The starting design was a 63-residue minibinder that laid two helices against its target, an AbiEi antitoxin C-terminal domain-containing protein from Gracilimonas sp. All structures and outcomes described here were computed, not measured.

Target sequence: MRLKQGVYCVIPYEEDPGNYMPEWHVLPEYLVSDGEYYIGYYSAMEIHNLITQPSLKEQVVVSKQVKPSIQKIKDVTFQFIYHNEKHFFGYKKKWINSYDKVWCSDLEKTLVDCLYKPDYAGGIVEVARGLYKRKDDISYDKLLEYIIKFDSQVVIKRLGFILEMLEIETDIIPKLQKLKTASFTVLDTELPKKGKMYSRWSIRQNLDTETIKSAINT

Starting binder: MSPEEERLFKMRRLMQLKYLIQRLQRELREAGDPDSPADQAEMRTMQTVLRNAQKKYRELAAQ

Backbone model:
């Protein structure tokens, strides 16, 4: 049995494979005592194969506050991120190996969450890279449905900007334009709030286009 | 999912919980007294997982 990143176990060979510790992705079920949870953000990007750099941080979206919001077991840090009822949706049981299912945001909801709070997703560069890597697997109608339900201008503006910059052809782009308001939002909250105002998507572009386009080639 | 598939998933879940519980019980026994606030917090987190795994095991076994 092989364990994935973020969860590790050294098990003596004489043990039955069914006796070994499951992946760390399984542990959030036992850390959340009240309410519901799903694996989200960077951890969900990992499960959906949207990233290239593994993390020792397990990010868990919760329907009720978990305290403390940062907890550790060995080298793995569990970070609990509260979403209210309006934002707590779009998750399902997903196979992470031949034996284990975990609650995880689906591909489209993972993108919505990561665009909402890029700080939990490794920044806009990582989100754009993952989006491009899986661009042919995304249901854009479902993504639009989720964005309307999520009702966040920062997600609308960031998604529209990224789709056009990556030259991804989809009929949801004009629909996102109709949903967009005129107020400006910063592209990447992990970076200093500087940069050109990009009026088409009402984005303060604090991340240059070349950096993003260079990243999708890796 | 068929009734047989549901039963197999339940049995696998019970086995998974049993091994998690045994692993955490062993690690808590071997940890000794924690030296730092970080080690104390980690021990409490493991204790929380253990309690919730034991609770879930009992609930699932009773179904």
């Amino acid at each position: 049995m092989r364990l994935k990143q973020g969860v590790y176990c050294v098990i003596p060979y004489e043990e039955d494979p069914g006796n070994y510790m499951p992946e760390w992705h399984v542990l959030p079920e036992y850390l959340v005592s009240d309410g519901e949870y799903y694996i989200g953000y960077y951890s969900a990007m990992e499960i959906h194969n949207l990233i290239t750099q593994p993390s020792l941080k397990e990010q868990v979206v919760v329907s009720k506050q978990v305290k403390p919001s940062i907890q550790k077991i060995k080298d793995v840090t569990f970070q609990f991120i509260y979403h209210n009822e309006k934002h707590f949706f779009g998750y399902k049981k997903k196979w992470i190996n031949s034996y284990d299912k975990v609650w995880c945001s689906d591909l489209e909801k993972t993108l919505v969450d990561c665009l909402y709070k890029p700080d939990y997703a490794g920044g806009i560069v990582e989100v754009a890279r993952g989006l491009y890597k899986r661009k042919d697997d995304i249901s854009y109608d479902k993504l639009l449905e989720y964005i309307i339900k999520f009702d966040s201008q920062v997600v609308i503006k960031r998604l529209g900007f990224i789709l056009e910059m990556l030259e991804i052809e989809t009929d949801i782009i004009p629909k996102l334009q109709k949903l967009k308001t005129a107020s400006f939002t910063v592209l990447d909250t992990e970076l200093p709030k500087k940069g050109k105002m990009y009026s088409r998507w009402s984005i303060r572009q604090n991340l240059d286009t070349e950096t993003i386009k260079s990243a999708i080639n890796t | 999912m068929s009734p047989e598939e549901e039963r197999l998933f339940k049995m696998r879940r019970l086995m998974q919980l049993k091994y998690l519980i045994q692993r955490l019980q062993r690690e808590l026994r071997e940890a000794g007294d924690p030296d730092s606030p970080a080690d104390q917090a980690e021990m409490r987190t493991m204790q929380t997982v253990l309690r919730n795994a034991q609770k879930k095991y009992r609930e699932l076994a009773a179904q």

Binder L17, L20, V49, N52, A53 and K56 gathered around Y30 on a target helix. Along binder helix 1, F9 lay on target W95, R12 on target Y99 and R23 on target M21, while R13 and E27 formed salt bridges with target E29 and K74, respectively. On helix 2, E42 and T45 met target I73. Each mutant was built on, and compared with, the best design so far, called the template.

## Mutant 1: N52->D

Binder N52, in helix 2, packed against target Y30 and hydrogen-bonded to its backbone and to target S33. Predicted binding was reduced after N52->D, and no reliable pose emerged. Aspartate adds a negative charge and cannot donate a hydrogen bond, so it probably could not replace the amide.

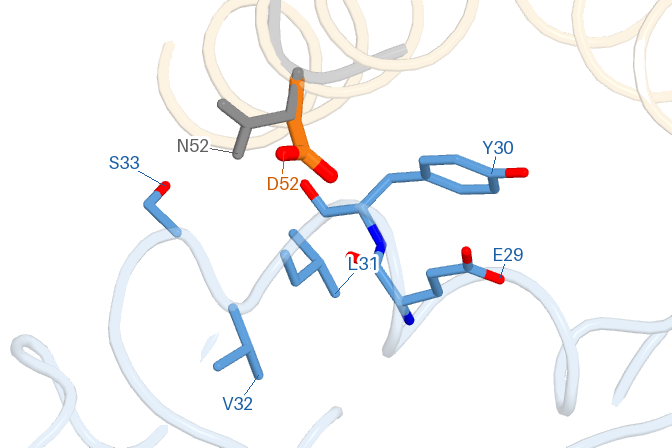
N52->D laid onto the template's pose near target Y30 and S33, with the old side chain gray, the new one orange and target residues blue. Throughout, dashed lines are the polar contacts of just the one model drawn; a bond that most other predictions lack is treated as absent in the text.

## Mutant 2: Y19->F and L20->V

In helix 1, binder Y19 had no steady partner, whereas L20 touched target Y30. The two mutations loosened the modelled grip, leaving the binder's placement uncertain. The shorter valine may have underfilled the interface, although the pair could not be separated here.

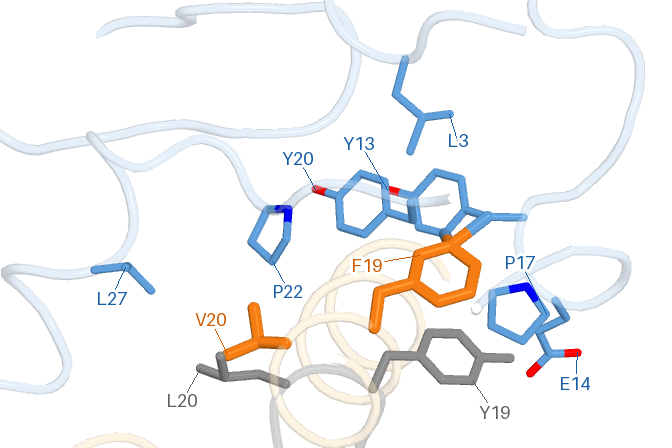
Y19->F and L20->V near target P17, Y20, P22 and L27.

## Mutant 3: Q16->H

Binder Q16, in helix 1, hydrogen-bonded to target D100. Against the template, Q16->H was predicted to bind more strongly, and it was carried forward. H16 packed against target Y20 and Y99, suggesting that a ring suited these loop tyrosines enough to outweigh the lost hydrogen bond.

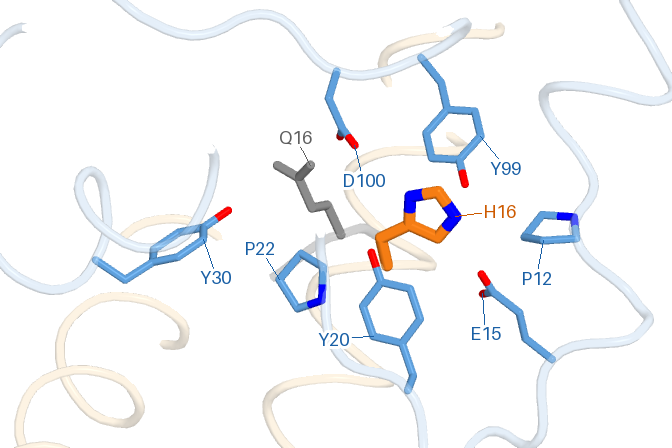
Q16->H with target Y20, Y99 and D100.

## Mutant 4: L20->F and V49->T

In the new template, binder L20 touched target Y20, P22 and Y30, and V49 in helix 2 touched target Y30 and L31. Together the mutations were a large loss for predicted binding and gave no dependable pose. Phenylalanine may have crowded its site, or threonine may have brought a hydroxyl into a nonpolar contact.

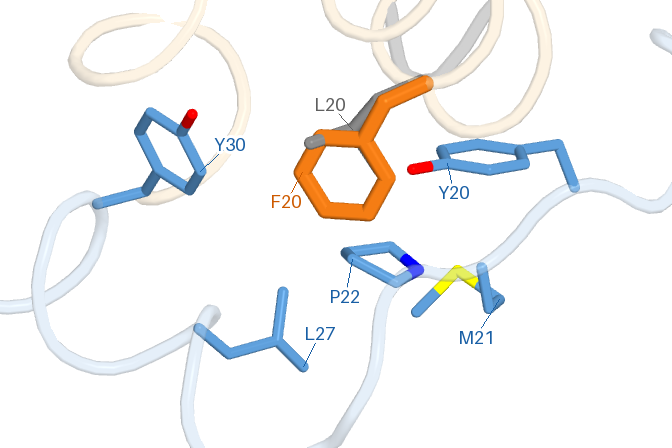
L20->F laid onto the template's pose near target Y20, P22, L27 and Y30.

## Mutant 5: L17->Y

Binder L17, in helix 1, rested against target Y30. Under L17->Y, computed affinity fell sharply. The complex could not be modelled with confidence, perhaps because a second large ring did not fit beside target Y30.

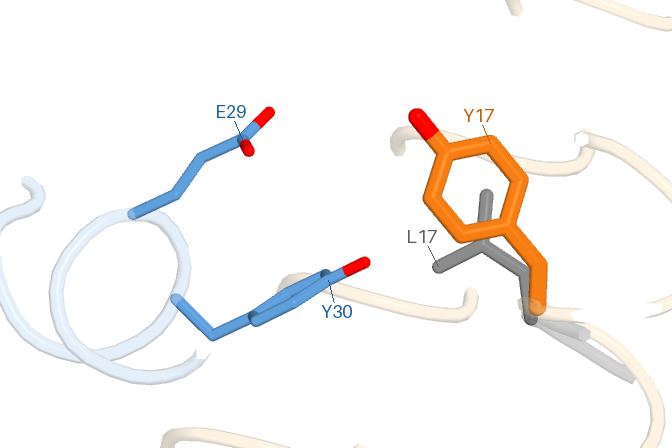
L17->Y near target E29 and Y30.

## Mutant 6: N52->R

Binder N52 still hydrogen-bonded to target S33 and the backbone of target Y30. Predicted binding was greatly reduced after N52->R, with no reliable pose. Arginine can donate hydrogen bonds, but it was probably too long to make them where asparagine did.

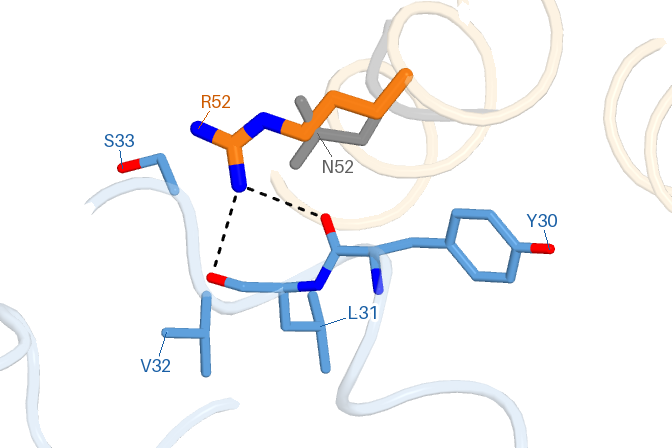
N52->R near target Y30, L31, V32 and S33.

## Mutant 7: A53->V

Binder A53, in helix 2, offered only a methyl group to target Y30. The mutation tightened the modelled grip and joined the template. V53 kept that contact, while binder M46 gained one with target I73 and binder L20 lost its own with target Y30. The larger nonpolar side chain likely covered the tyrosine ring more fully.

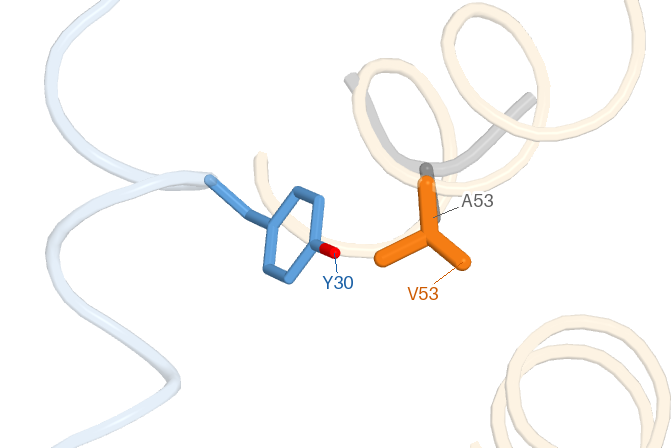
A53->V beside target Y30.

## Mutant 8: H16->G

Binder H16 lay against target Y20 and Y99. Compared with the template, H16->G was predicted to be weaker. G16 only grazed target Y99 and D100, and the binder shifted. Binder L20 and E27 gained packing on target L27 and K74, but binder Y19 left target P17, and binder R26 and N52 each lost a hydrogen bond. Glycine presumably left a gap and may have destabilized the helix.

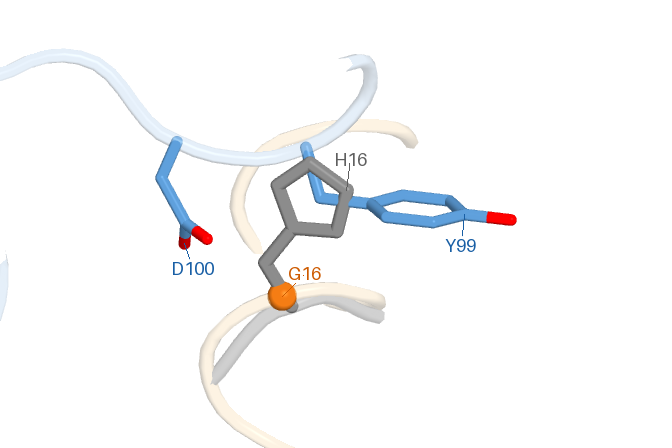
H16->G near target Y99 and D100, with the old binder laid onto the new pose.

## Mutant 9: F9->M and H16->E

Binder F9 packed on W95 in a target strand, and H16 on target Y20 and Y99. The pair was a heavy loss for predicted binding, and the pose became uncertain. Two ring contacts were given up, and glutamate may have been repelled by target D100, so neither mutation could be singled out.

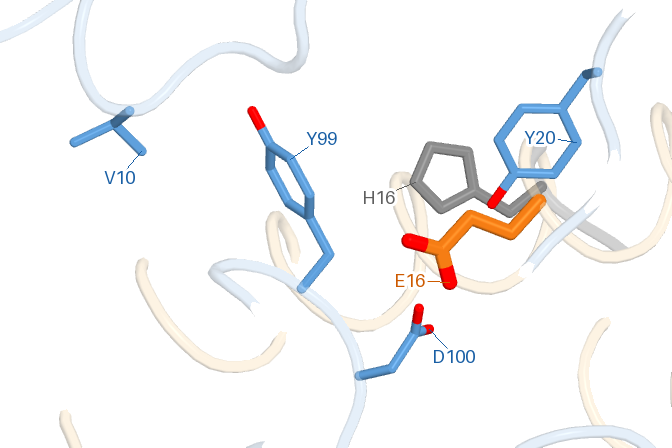
H16->E near target Y20, Y99 and D100.

## Mutant 10: L20->W and K56->L

Binder L20 now touched target Y20 and P22, and K56 in helix 2 lay along target Y30. Under these mutations, computed affinity dropped steeply and no trustworthy pose was found. Excess bulk at position 20 and the lost charge at position 56 were both plausible causes.

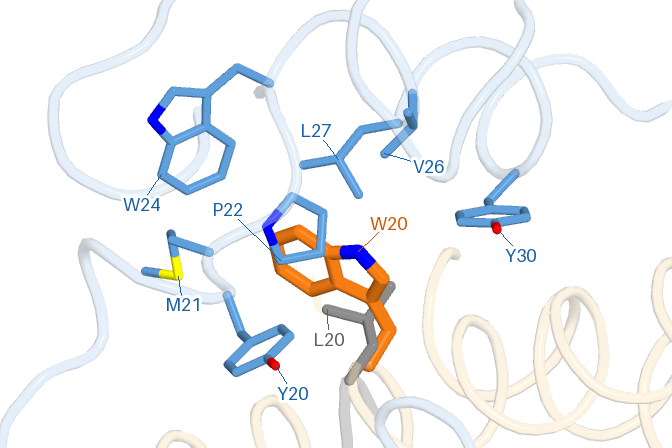
L20->W near target Y20, P22, W24, L27 and Y30.

## Mutant 11: N52->Q

Binder N52 held its hydrogen bonds to target S33 and the Y30 backbone. Predicted binding was much reduced after N52->Q. Q52 still packed on target Y30 but made neither bond, and binder L20 lost touch with target Y20. Taken with the aspartate and arginine mutants, this suggested that the site needed an amide of exactly asparagine's reach.

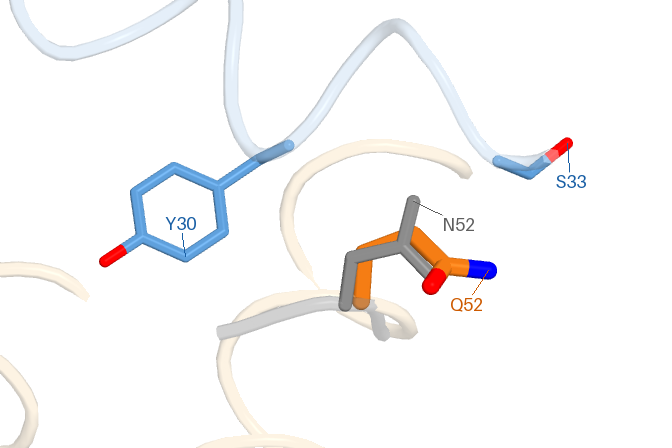
N52->Q with target Y30 and S33.

## Mutant 12: Y19->F

In this template, binder Y19 packed on target P17 and Y20. The mutation left the modelled grip about as it was and was not kept. F19 made the same contacts, so the hydroxyl appeared dispensable. This also pointed to L20->V as the liability in mutant 2, though that mutant had a different template.

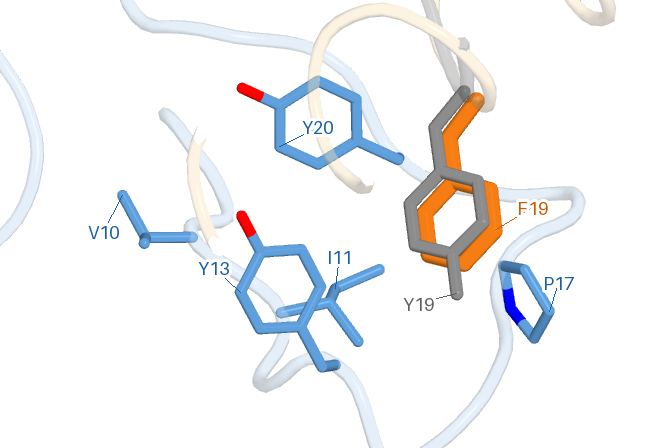
Y19->F with target P17 and Y20.

## Mutant 13: Y19->A

This mutation removed the whole binder Y19 ring from beside target P17 and Y20. Relative to the template, it was predicted to be weaker. A19 still touched both residues, but binder R13 lost its salt bridge to target E29 and its hydrogen bond to target Y30, and binder N52 lost its bond to target S33. Some bulk at position 19 may have helped seat the binder.

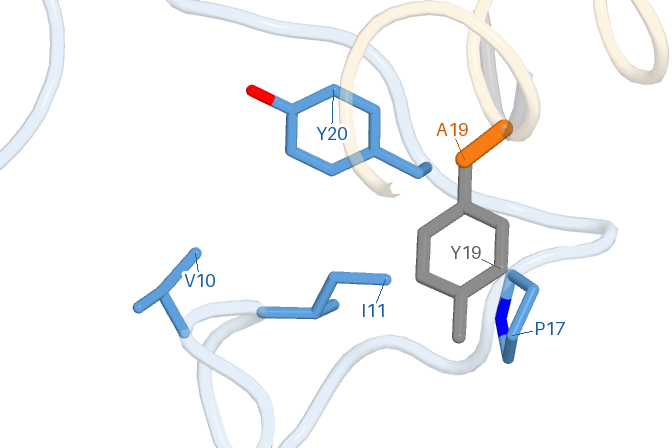
Y19->A with target P17 and Y20.

## Mutant 14: K56->M

Binder K56 packed along target Y30. K56->M was a large loss for predicted binding and yielded no reliable pose. Methionine is similarly long but neutral, which implied that the positive charge mattered, perhaps by attracting the tyrosine ring or nearby target E29.

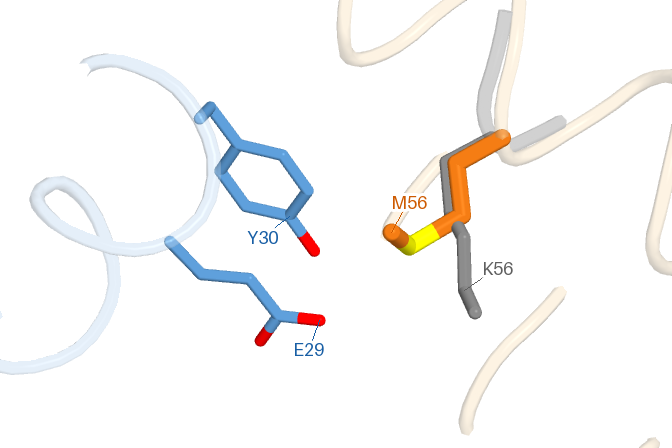
K56->M near target E29 and Y30.

## Mutant 15: R12->L and K56->Q

Binder R12, in helix 1, lay on target Y99, and K56 on target Y30. Under the two mutations, computed affinity fell far below the template's, with no settled pose. Each removed a positive charge from beside a tyrosine. The change at position 56 might have been enough, so the effect of R12->L remained unknown.

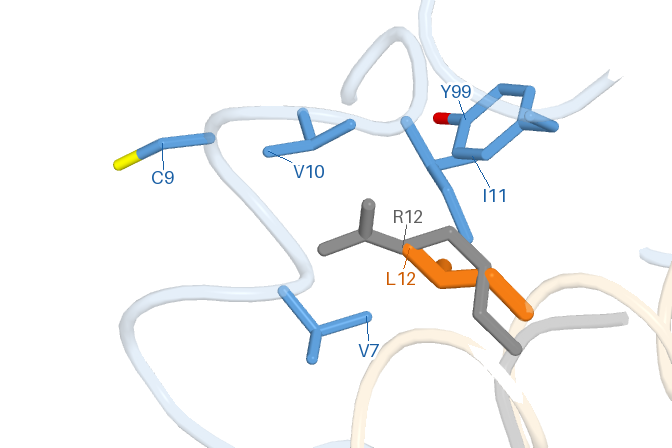
R12->L near target V10, I11 and Y99.

## Mutant 16: Y19->L and R23->W

In helix 1, binder Y19 touched target P17 and Y20, while R23 packed on target M21 and hydrogen-bonded to the backbone of target N19. Predicted binding was greatly improved after the two mutations, and both entered the template.

L19 kept the contact with target Y20, and W23 packed against target Y20, P22, W24, I73 and K74. Binder L20 and E27 gained packing on target L27 and K74, respectively. Binder R13 lost its bonds to target E29 and Y30, and binder H16 left target Y20. The broad indole probably suited this largely nonpolar patch better than arginine had, but neither mutation was tested alone.

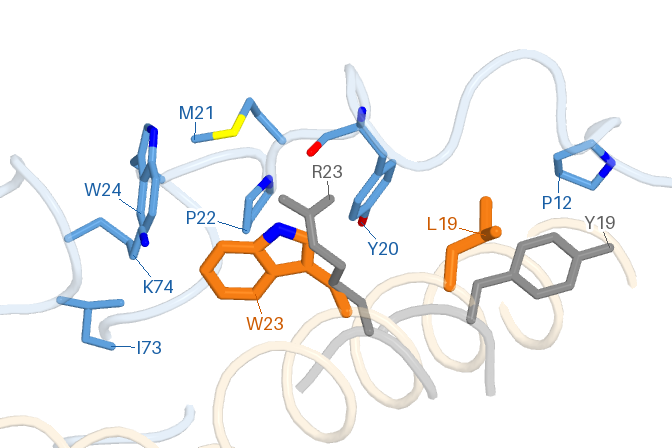
R23->W and Y19->L with target Y20, P22, W24, I73 and K74.

## Mutant 17: K56->R

Binder K56 still rested on target Y30. Exchanging it for arginine left the modelled grip essentially unchanged, and the template kept lysine. R56 also packed on target Y30, consistent with a need for a long, positively charged side chain.

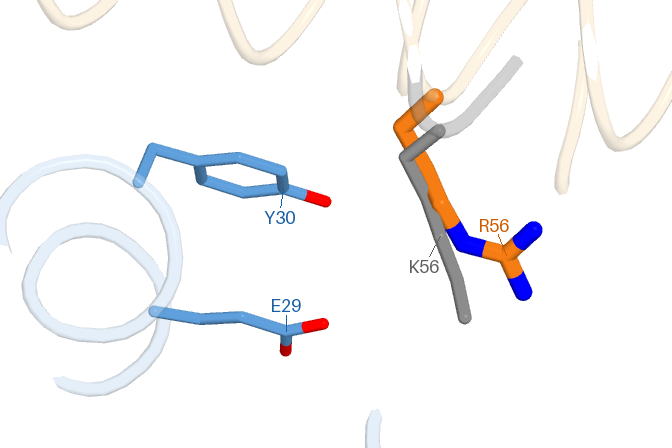
K56->R near target E29 and Y30.

## The resulting design

The best design was mutant 16, which carried Q16->H, Y19->L, R23->W and A53->V. It had a confidently modelled interface and was predicted to bind far better than the starting design.

Final binder: MSPEEERLFKMRRLMHLKLLIQWLQRELREAGDPDSPADQAEMRTMQTVLRNVQKKYRELAAQ

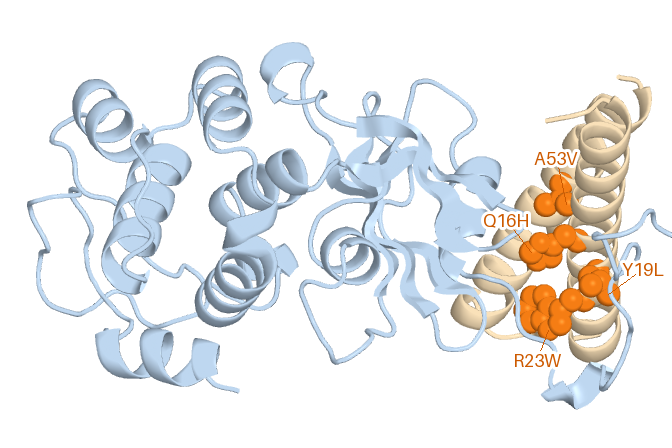
The final complex, with the target pale blue, the binder pale orange and the side chains that differ from the start as orange spheres.

On helix 1, the predictions favored histidine at binder position 16, against target Y99, and the pairing of L19 with W23, whose ring spanned the patch from target Y20 and P22 to W24, I73 and K74. Leucine remained the choice at positions 17 and 20, although position 20 was only varied alongside other mutations. Binder F9 on target W95, R12 on target Y99, E27 on target K74, and E42, T45 and M46 on target I73 also carried the interface, but none was tested individually.

On helix 2, the predictions favored close complementarity around target Y30 and L31: asparagine at binder position 52 to bond with the backbone, valine at 53, lysine or arginine at 56, and the original valine at 49. They disfavored glycine at 16, tyrosine at 17, alanine at 19, a charged or longer residue at 52, and a neutral side chain at 56.